Antibody variants against stage III sporulation protein D

The antibody Fv covered a largely helical surface near the amino terminus of stage III sporulation protein D from Clostridia, where acidic and basic side chains lay among hydrophobic ones. All structures and binding outcomes here were computed predictions, and nothing was measured at the bench.

Target sequence: MDIRDRVLECAEYILRTGATVRGCAERFGVSKTTVHKDMRRRLPVIDRDMARRVGKVLEKNLEERHIRGGMATRRKYRGKEDESGPHE

Starting design: VH: QVQLVQSGAEVKKPGASVKVSCKASGYNITIHRTNWMRQAPGQGLEWMGWISALINRITYADKFQGRVTFTLDTSISTAYMELSRLRSDDTAVYYCARGPYEYSRSNFFLIWGQGTLVTVSS VL: DVVMTQSPLSLPVTLGQPASISCRSSQSLLRSNGVNALHWYLQKPGQSPQLLIYEVSNRASGVPDRFSGSGSGTDFTLKISRVEAEDVGVYYCMQSAFSHKTFGQGTKLEIK

In silico complex, binder last:
């Protein structure tokens, strides 16, 4: 698999699953440094809009890591956030 | 349940075009590639290409480049394959297929449509 | 494109006997993640193809354990330990290691 194909497959994987850089590195058998370079340097040359979309997913993962770290013992209540809407 | 349902059989004359539909249910068609294959009577399977809305990419097999077009209508969860300038050797059953749900796997074809017979005869 | 070559193309088998189908690729199917992207499909008479084995040796849901796959790199084998009547059909190997997917020519399994 050439580098361009790897970059696009990794981007598709992140966009489809919300995978972290570590998750993508494990899946593709490359270093986290390689995934960072693929997403931040190589992907924008291939497709700038896709790079922006991938960037948003990765930023969201970082934000959730901070939330998850502070709420590790409370994680099982995450799914309840949508129950309070029109049922109030 | 995940399902791909294709449009009905068609009879066409040489030089015409055909557009086969593939309606997806039970999943989001925008996040999975849709692959297209065909099979001439008594012959083997032939991959024609794929389309992905998620990464805004289309790949056509070299044999079909310039004659085939893949499109999606995401509002009705339907993929289309259009083949132009039909010849008698385009007579085949055309299939759409989708890959696995799990992203830790390679891109194999897990869910297949029922097939659409296209007959090209004068 | 990667050429996939199946052998034999026609496979008459007596009920209850083993069967073996070979698939050879013109290039290695081993991806950087250590997975060989070689898959097997069965097309029963009058039906759409169905996934039988993925990534060399993993049986798809509902596939009996008399089916097994093996191989790596460029040489792969599908085995049926005891052929049953419902195993009749055409078997295809397919590679997904490259952007352009390719199938073998097919092996027609028949009960003799």
């Amino acid at each position: 698999m050439d580098i361009r194909d790897r970059v696009l497959e990794c981007a598709e994987y992140i966009l489809r699953t919300g995978a972290t850089v570590r998750g993508c590195a494990e899946r593709f058998g490359v270093s986290k440094t390689t995934v960072h370079k693929d997403m931040r340097r190589r992907l924008p040359v291939i497709d700038r809009d896709m790079a922006r979309r991938v960037g948003k997913v990765l930023e969201k993962n970082l934000e959730e890591r901070h939330i998850r770290g502070g709420m590790a013992t409370r994680r099982k209540y995450r799914g309840k956030e949508d129950e309070s809407g029109p049922h109030e | 349940q995940v399902q791909l349902v294709q449009s009905g059989a068609e009879v066409k004359k040489p030089g015409a075009s055909v557009k086969v539909s593939c309606k997806a249910s039970g999943y989001n068609i925008t996040i999975h590639r849709t692959n297209w294959m065909r099979q001439a009577p008594g012959q083997g399977l032939e991959w024609m290409g794929w389309i992905s809305a998620l990464i805004n990419r289309i790949t056509y097999a070299d044999k079909f480049q310039g004659r085939v077009t893949f499109t999606l209508d995401t509002s009705i969860s339907t993929a289309y394959m259009e083949l132009s300038r039909l010849r008698s050797d385009d007579t085949a059953v055309y299939y759409c297929a989708r890959g696995p749900y799990e992203y830790s796997r390679s891109n194999f074809f897990l869910i297949w449509g029922q097939g659409t017979l296209v007959t090209v005869s004068s | 494109d990667v050429v996939m070559t199946q052998s034999p193309l026609s496979l008459p088998v007596t009920l209850g006997q083993p069967a073996s189908i070979s698939c050879r690729s013109s290039q290695s199917l081993l991806r950087s993640n250590g997975v060989n992207a070689l898959h097997w499909y069965l097309q029963k008479p009058g039906q759409s193809p169905q996934l039988l084995i993925y990534e060399v040796s993993n049986r798809a849901s509902g596939v009996p354990d008399r089916f097994s796959g093996s191989g790596s790199g460029t040489d792969f084998t599908l085995k049926i330990s005891r052929v049953e009547a419902e195993d009749v059909g055409v078997y295809y190997c397919m590679q997904s290691a490259f952007s352009h997917k390719t199938f073998g020519q097919g092996t027609k399994l028949e009960i003799k």

Numbering ran sequentially along each chain, not by an antibody scheme. Binder residues are marked heavy or light.

Trial 1 grafted heavy isoleucine 55 to leucine and heavy serine 104 to aspartate onto the starting design, and loosened its predicted grip. Heavy Ile55, in CDR-H2, had rested against target Glu12 and Met50, while heavy Ser104, in CDR-H3, had only grazed target Arg27. The variant could not be placed reliably on the target, so its contacts were unknown and neither substitution could be blamed alone. The starting design remained the running best.

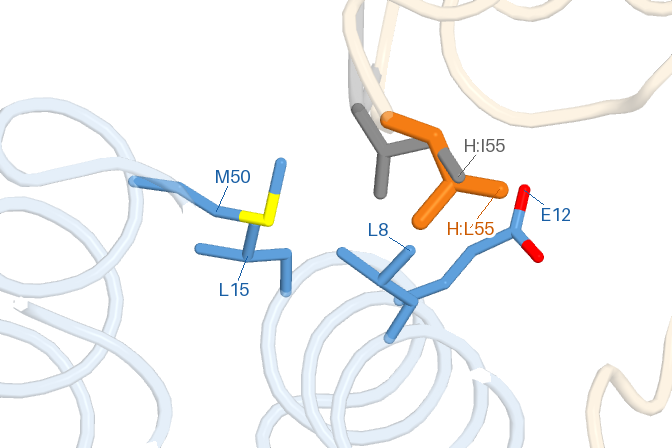
Heavy isoleucine 55 to leucine, overlaid on the earlier pose, with the old side chain gray, the new one orange, and target Leu8, Glu12, Leu15 and Met50 blue. Throughout, dashed lines are the polar contacts of just the one model drawn; the text follows the consensus of the predictions, so the two can differ.

In trial 2, heavy serine 104 to glycine was a large improvement in predicted binding over the running best. Glycine brushed target Arg27 as lightly as serine had, and heavy Ser52 lost its hydrogen bond to target Glu12, so the contacts did not explain the gain. Glycine allows backbone angles that other residues disfavor, which may have let CDR-H3 settle more comfortably. The substitution was carried forward.

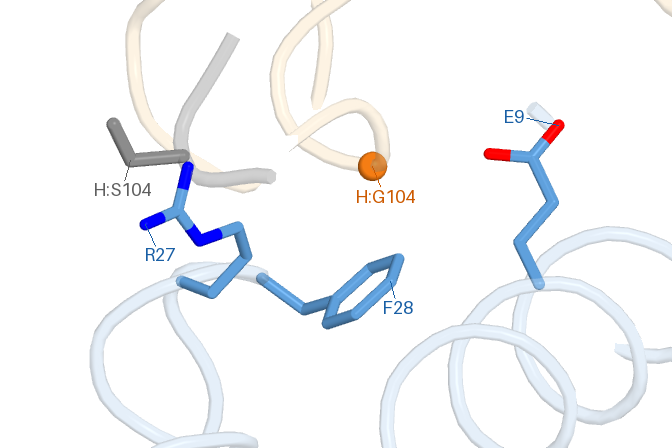
Heavy serine 104 to glycine near target Glu9, Arg27 and Phe28, with the old binder overlaid on the new pose.

As a result of light serine 32 to arginine in trial 3, much predicted affinity was lost. Light Ser32, in CDR-L1, had hydrogen-bonded to the backbone of target Phe28, whereas arginine put a positive charge near target Arg6. Target Glu9 switched its salt bridge from light Arg31 to heavy Arg33, and the backbone hydrogen bond between heavy Glu102 and target Arg27 disappeared. Repulsion plausibly unsettled the surrounding polar network, and serine was kept.

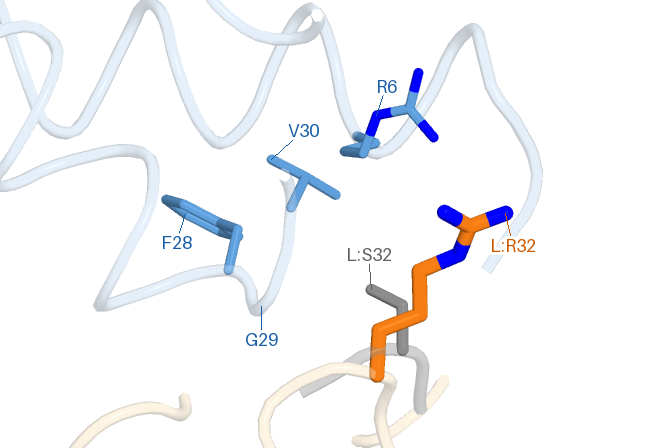
Light serine 32 to arginine, with target Arg6, Phe28, Gly29 and Val30.

Trial 4 put heavy arginine 105 to lysine onto the running best and left its modelled grip about the same. This CDR-H3 arginine had lain against target Arg27, and lysine only skimmed target Glu26 and Arg27. The closer packing apparently contributed little, perhaps because it brought like charges together. The running best was unchanged.

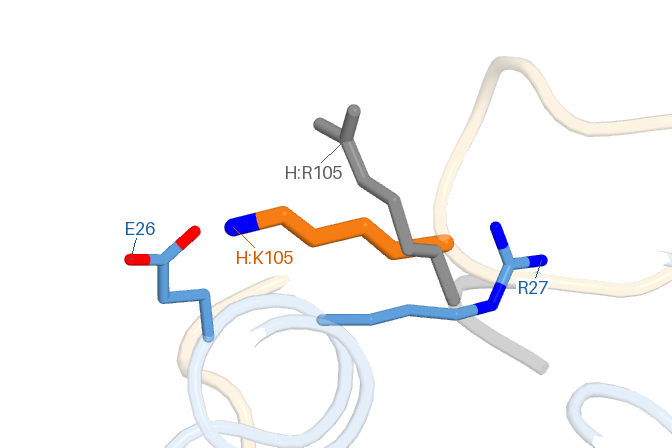
Heavy arginine 105 to lysine beside target Glu26 and Arg27, with the old binder overlaid on the new pose.

Trial 5 paired heavy isoleucine 55 to phenylalanine with heavy tyrosine 101 to alanine, a large step backward in computed binding. Heavy Ile55 had contacted target Glu12 and Met50. Heavy Tyr101, in CDR-H3, had leaned on target Arg16 and Thr17, with a backbone hydrogen bond to the former. No dependable pose emerged. Crowding by the new ring or loss of the old one could have been responsible, and both substitutions were dropped.

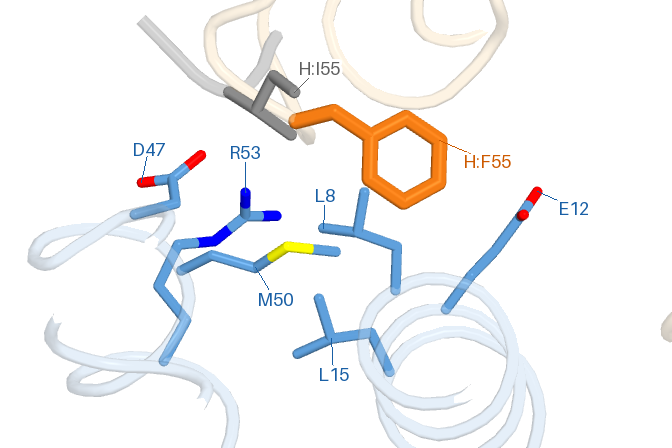
Heavy isoleucine 55 to phenylalanine among target Leu8, Glu12, Leu15, Asp47, Met50 and Arg53.

With heavy arginine 33 to histidine in trial 6, expected affinity fell sharply. Heavy Arg33, in CDR-H1, had lain along target Glu12 and formed a salt bridge with it. The variant's placement was uncertain, but histidine is shorter and mostly neutral, so it probably could not sustain that pairing. Arginine stayed.

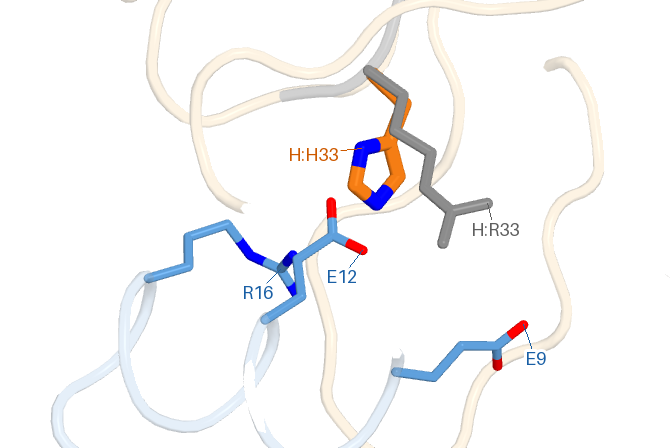
Heavy arginine 33 to histidine, overlaid on the earlier pose with target Glu9, Glu12 and Arg16.

In trial 7, grafting heavy serine 52 to threonine and light serine 99 to arginine onto the running best greatly weakened its predicted hold. Heavy Ser52, in CDR-H2, had made only glancing contact with target Glu12, as had light Ser99, in CDR-L3, with target Asp5. Arginine near an aspartate might have offered a salt bridge, yet no convincing complex formed. One or both sites may have lacked room for a larger side chain. Neither substitution was kept.

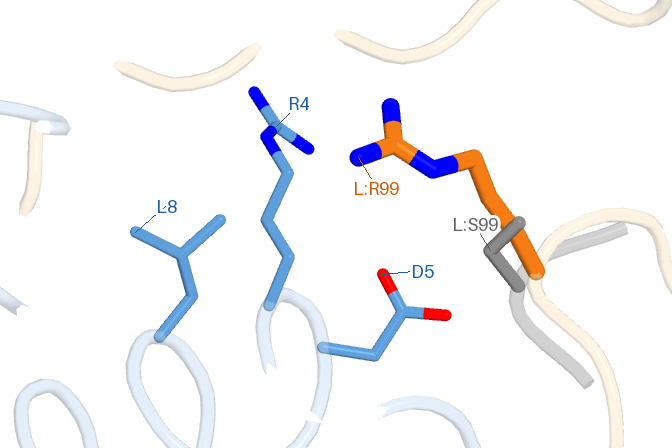
Light serine 99 to arginine, overlaid on the earlier pose with target Arg4, Asp5 and Leu8.

Trial 8 combined heavy leucine 54 to tyrosine with light serine 32 to methionine, and in modelled binding fell far behind the running best. Heavy Leu54, in CDR-H2, had nestled against target Leu15 and Arg16 and made a backbone hydrogen bond to target Arg53. Tyrosine added bulk there, while methionine lacked the hydroxyl that light Ser32 had offered the backbone of target Phe28. Either could have mattered, but the new pose was too uncertain to read. The pair was discarded.

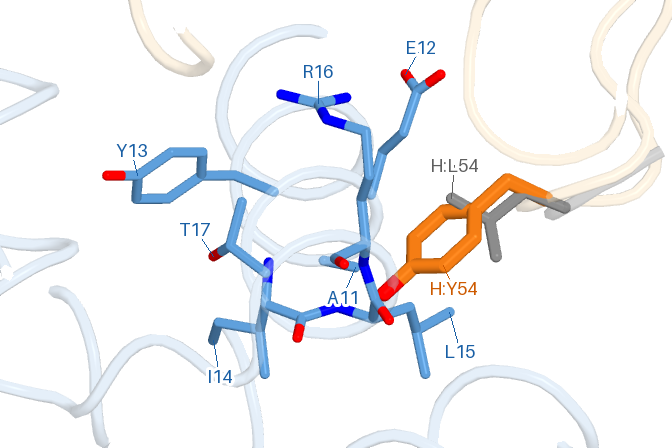
Heavy leucine 54 to tyrosine, overlaid on the earlier pose along target Ala11 through Thr17.

As a result of heavy arginine 33 to lysine in trial 9, predicted affinity dropped steeply. The positive charge was preserved, yet the variant found no trustworthy position on the target. Together with the histidine result, this suggested that the salt bridge to target Glu12 depended on arginine's reach and flat, hydrogen-bonding guanidinium group. Arginine was again retained.

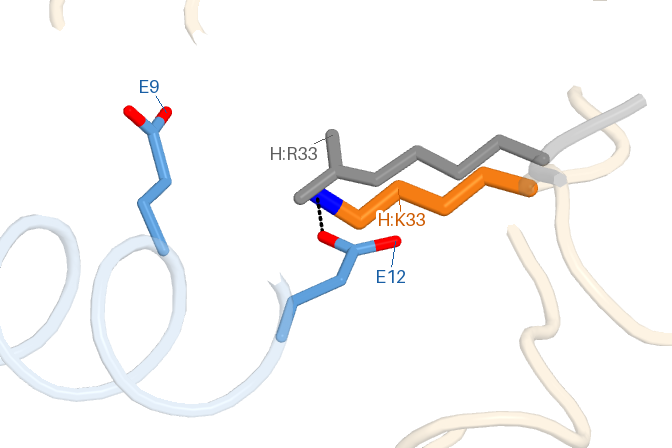
Heavy arginine 33 to lysine, with target Glu9 and Glu12.

Trial 10 introduced heavy isoleucine 55 to proline and greatly loosened the computed grip. The packing against target Glu12 and Met50 gave way to an unresolved binding mode. Proline restricts the backbone and removes its amide hydrogen, so it may have distorted the stretch of CDR-H2 that also carried heavy Leu54. It was not kept.

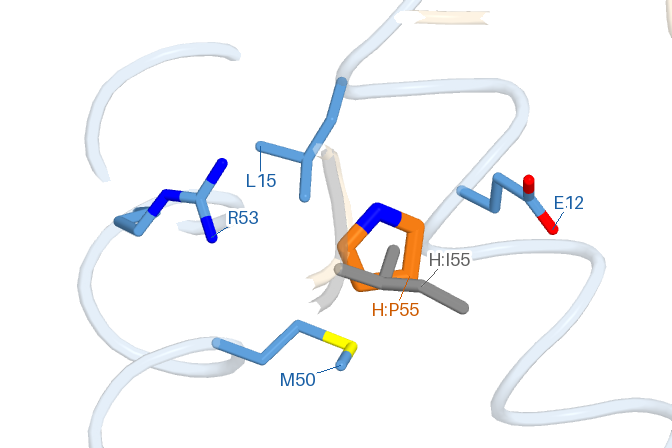
Heavy isoleucine 55 to proline, overlaid on the earlier pose with target Glu12, Leu15, Met50 and Arg53.

In trial 11, heavy isoleucine 55 to leucine with heavy glutamate 102 to aspartate was neither a gain nor a loss in predicted binding. Leucine met target Glu12 and Met50 as isoleucine had. In CDR-H3, heavy Asp102 formed a salt bridge with target Arg27, replacing the glutamate's backbone hydrogen bond to that residue. These conservative substitutions may each have been neutral or may have cancelled out. The running best stood.

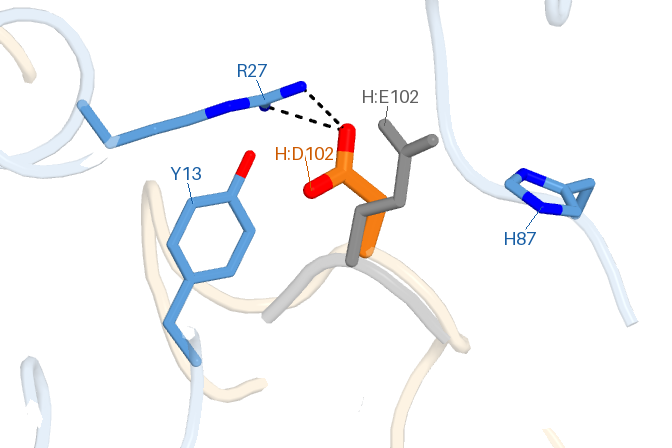
Heavy glutamate 102 to aspartate near target Tyr13, Arg27 and His87, with the old binder overlaid on the new pose.

Through heavy arginine 57 to tyrosine and heavy tyrosine 103 to proline in trial 12, a great deal of predicted affinity was gained. Heavy Arg57, in CDR-H2, had touched target Leu8 and formed a salt bridge with target Asp47, but sat near the like charge of target Arg4. Tyrosine instead hydrogen-bonded to target Arg4 and lay against target Leu8, Ile46 and Met50. In CDR-H3, heavy Tyr103 had held no consistent contact in the running best, whereas proline fitted against target Tyr13, Arg16 and Thr17.

The pose also shifted. Light Asn33 gained a hydrogen bond between its backbone and that of target Phe28, and light Ser99 gained hydrogen bonds to target Asp2. Heavy Tyr101 lost its packing against target Arg16, and heavy Glu102 its backbone hydrogen bond to target Arg27. Relieved repulsion and added hydrophobic contact were both plausible causes, though the credit could not be divided. Both substitutions were carried forward.

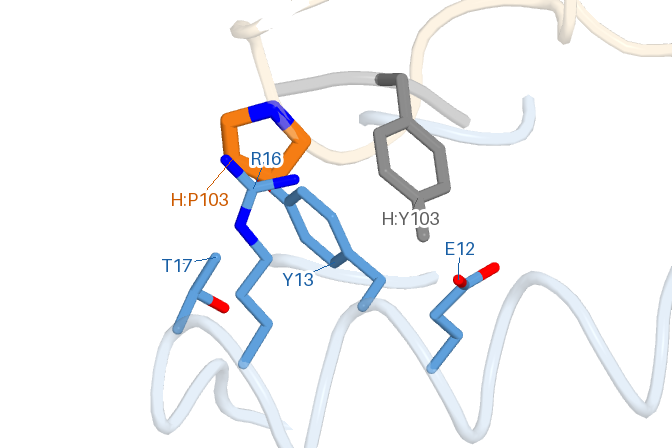
Heavy tyrosine 103 to proline, with target Glu12, Tyr13, Arg16 and Thr17.

Trial 13 grafted heavy leucine 54 to aspartate and heavy proline 103 to threonine onto the new running best, and its expected grip became far weaker. No reliable pose remained to compare with the old contacts around target Arg16. Aspartate would have set a charge beside hydrophobic target Leu15, and threonine would have removed proline's ring and backbone constraint. Either might have caused the loss, and neither was retained.

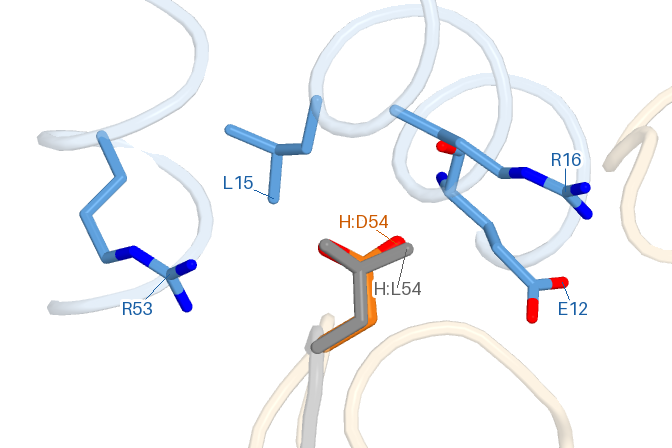
Heavy leucine 54 to aspartate, overlaid on the earlier pose with target Glu12, Leu15, Arg16 and Arg53.

In trial 14, heavy leucine 54 to tryptophan with heavy proline 103 to methionine was a large step backward in modelled binding. Tryptophan preserved leucine's contacts with target Leu15, Arg16 and Arg53. Methionine still met target Tyr13 and Arg16, traded target Thr17 for Glu12, and added a backbone hydrogen bond to target Arg27. Heavy Leu110 also reached target Pro86. These contacts did not account for the loss, which might have reflected strain from the larger side chains. The variant was set aside.

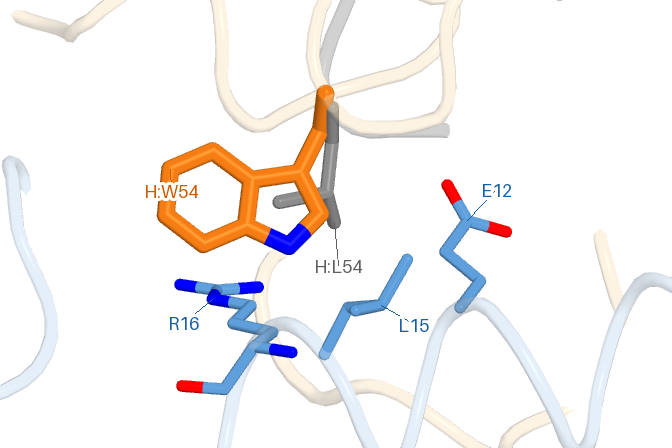
Heavy leucine 54 to tryptophan near target Glu12, Leu15 and Arg16, with the old binder overlaid on the new pose.

As a result of heavy isoleucine 55 to leucine alone in trial 15, predicted affinity was gained. Leucine kept the contacts with target Glu12 and Met50, reached target Ala11, and added a backbone hydrogen bond to target Arg53. Moving the branch point one carbon outward apparently improved the fit. In trials 1 and 11, the accompanying substitutions may have masked this benefit, or it may have required the pose adopted in trial 12. Leucine was carried forward.

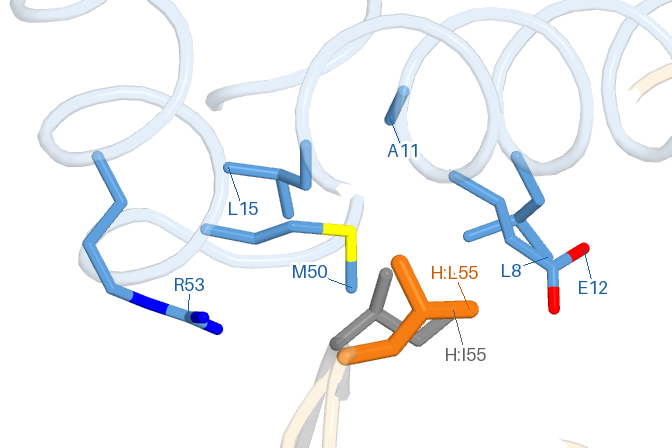
Heavy isoleucine 55 to leucine among target Leu8, Ala11, Glu12, Leu15, Met50 and Arg53, with the old binder overlaid on the new pose.

Trial 16 added heavy tryptophan 50 to tyrosine and heavy leucine 110 to histidine to the running best, and loosened its predicted grip. Heavy Trp50, in CDR-H2, had pressed against target Leu8, which the smaller tyrosine scarcely reached. Heavy Leu110, in CDR-H3, had rested on target Glu88, whereas histidine found no lasting partner. Lost packing at either site probably outweighed a new backbone hydrogen bond between heavy Pro103 and target Arg27. Neither substitution was kept.

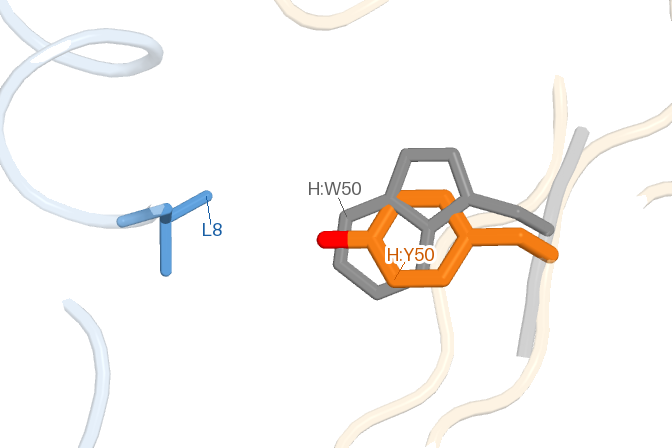
Heavy tryptophan 50 to tyrosine beside target Leu8.

The best design overall was that of trial 15, with a confidently modelled interface and predicted binding far better than the start's. It carried heavy isoleucine 55 to leucine, heavy arginine 57 to tyrosine, heavy tyrosine 103 to proline and heavy serine 104 to glycine.

Final design: VH: QVQLVQSGAEVKKPGASVKVSCKASGYNITIHRTNWMRQAPGQGLEWMGWISALLNYITYADKFQGRVTFTLDTSISTAYMELSRLRSDDTAVYYCARGPYEPGRSNFFLIWGQGTLVTVSS VL: DVVMTQSPLSLPVTLGQPASISCRSSQSLLRSNGVNALHWYLQKPGQSPQLLIYEVSNRASGVPDRFSGSGSGTDFTLKISRVEAEDVGVYYCMQSAFSHKTFGQGTKLEIK

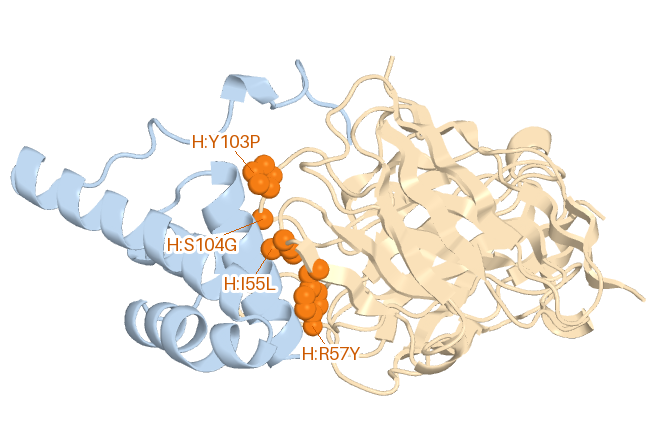
The whole final complex, with the target pale blue, the binder pale orange and the side chains that differ from the start as orange spheres.

The predictions favored a largely hydrophobic CDR-H2 over target Leu8, Ala11, Leu15, Ile46 and Met50, supplied by heavy Trp50, Leu54, Leu55 and Tyr57, with the tyrosine also hydrogen-bonding to target Arg4. Beside that patch, target Glu12 called for arginine at heavy position 33. In CDR-H3 they favored compact residues, namely heavy Gly104 near target Arg27 and heavy Pro103 against target Tyr13, Arg16 and Thr17, although the proline's benefit was never separated from that of heavy Tyr57. The favored light chain offered Arg31 and Lys101 to the acidic patch at target Asp5 and Glu9, and kept the small hydrogen-bonding light Ser32 and Ser99 beside target Phe28 and Asp2.

The predictions disfavored histidine or lysine at heavy position 33, proline at heavy position 55, and arginine at light position 32, close to target Arg6. With less certainty, because the substitutions came in pairs, they also argued against aromatic or acidic residues at heavy position 54, phenylalanine at heavy position 55, aspartate at heavy position 104, and trimming the aromatic side chains of heavy Trp50 and Tyr101.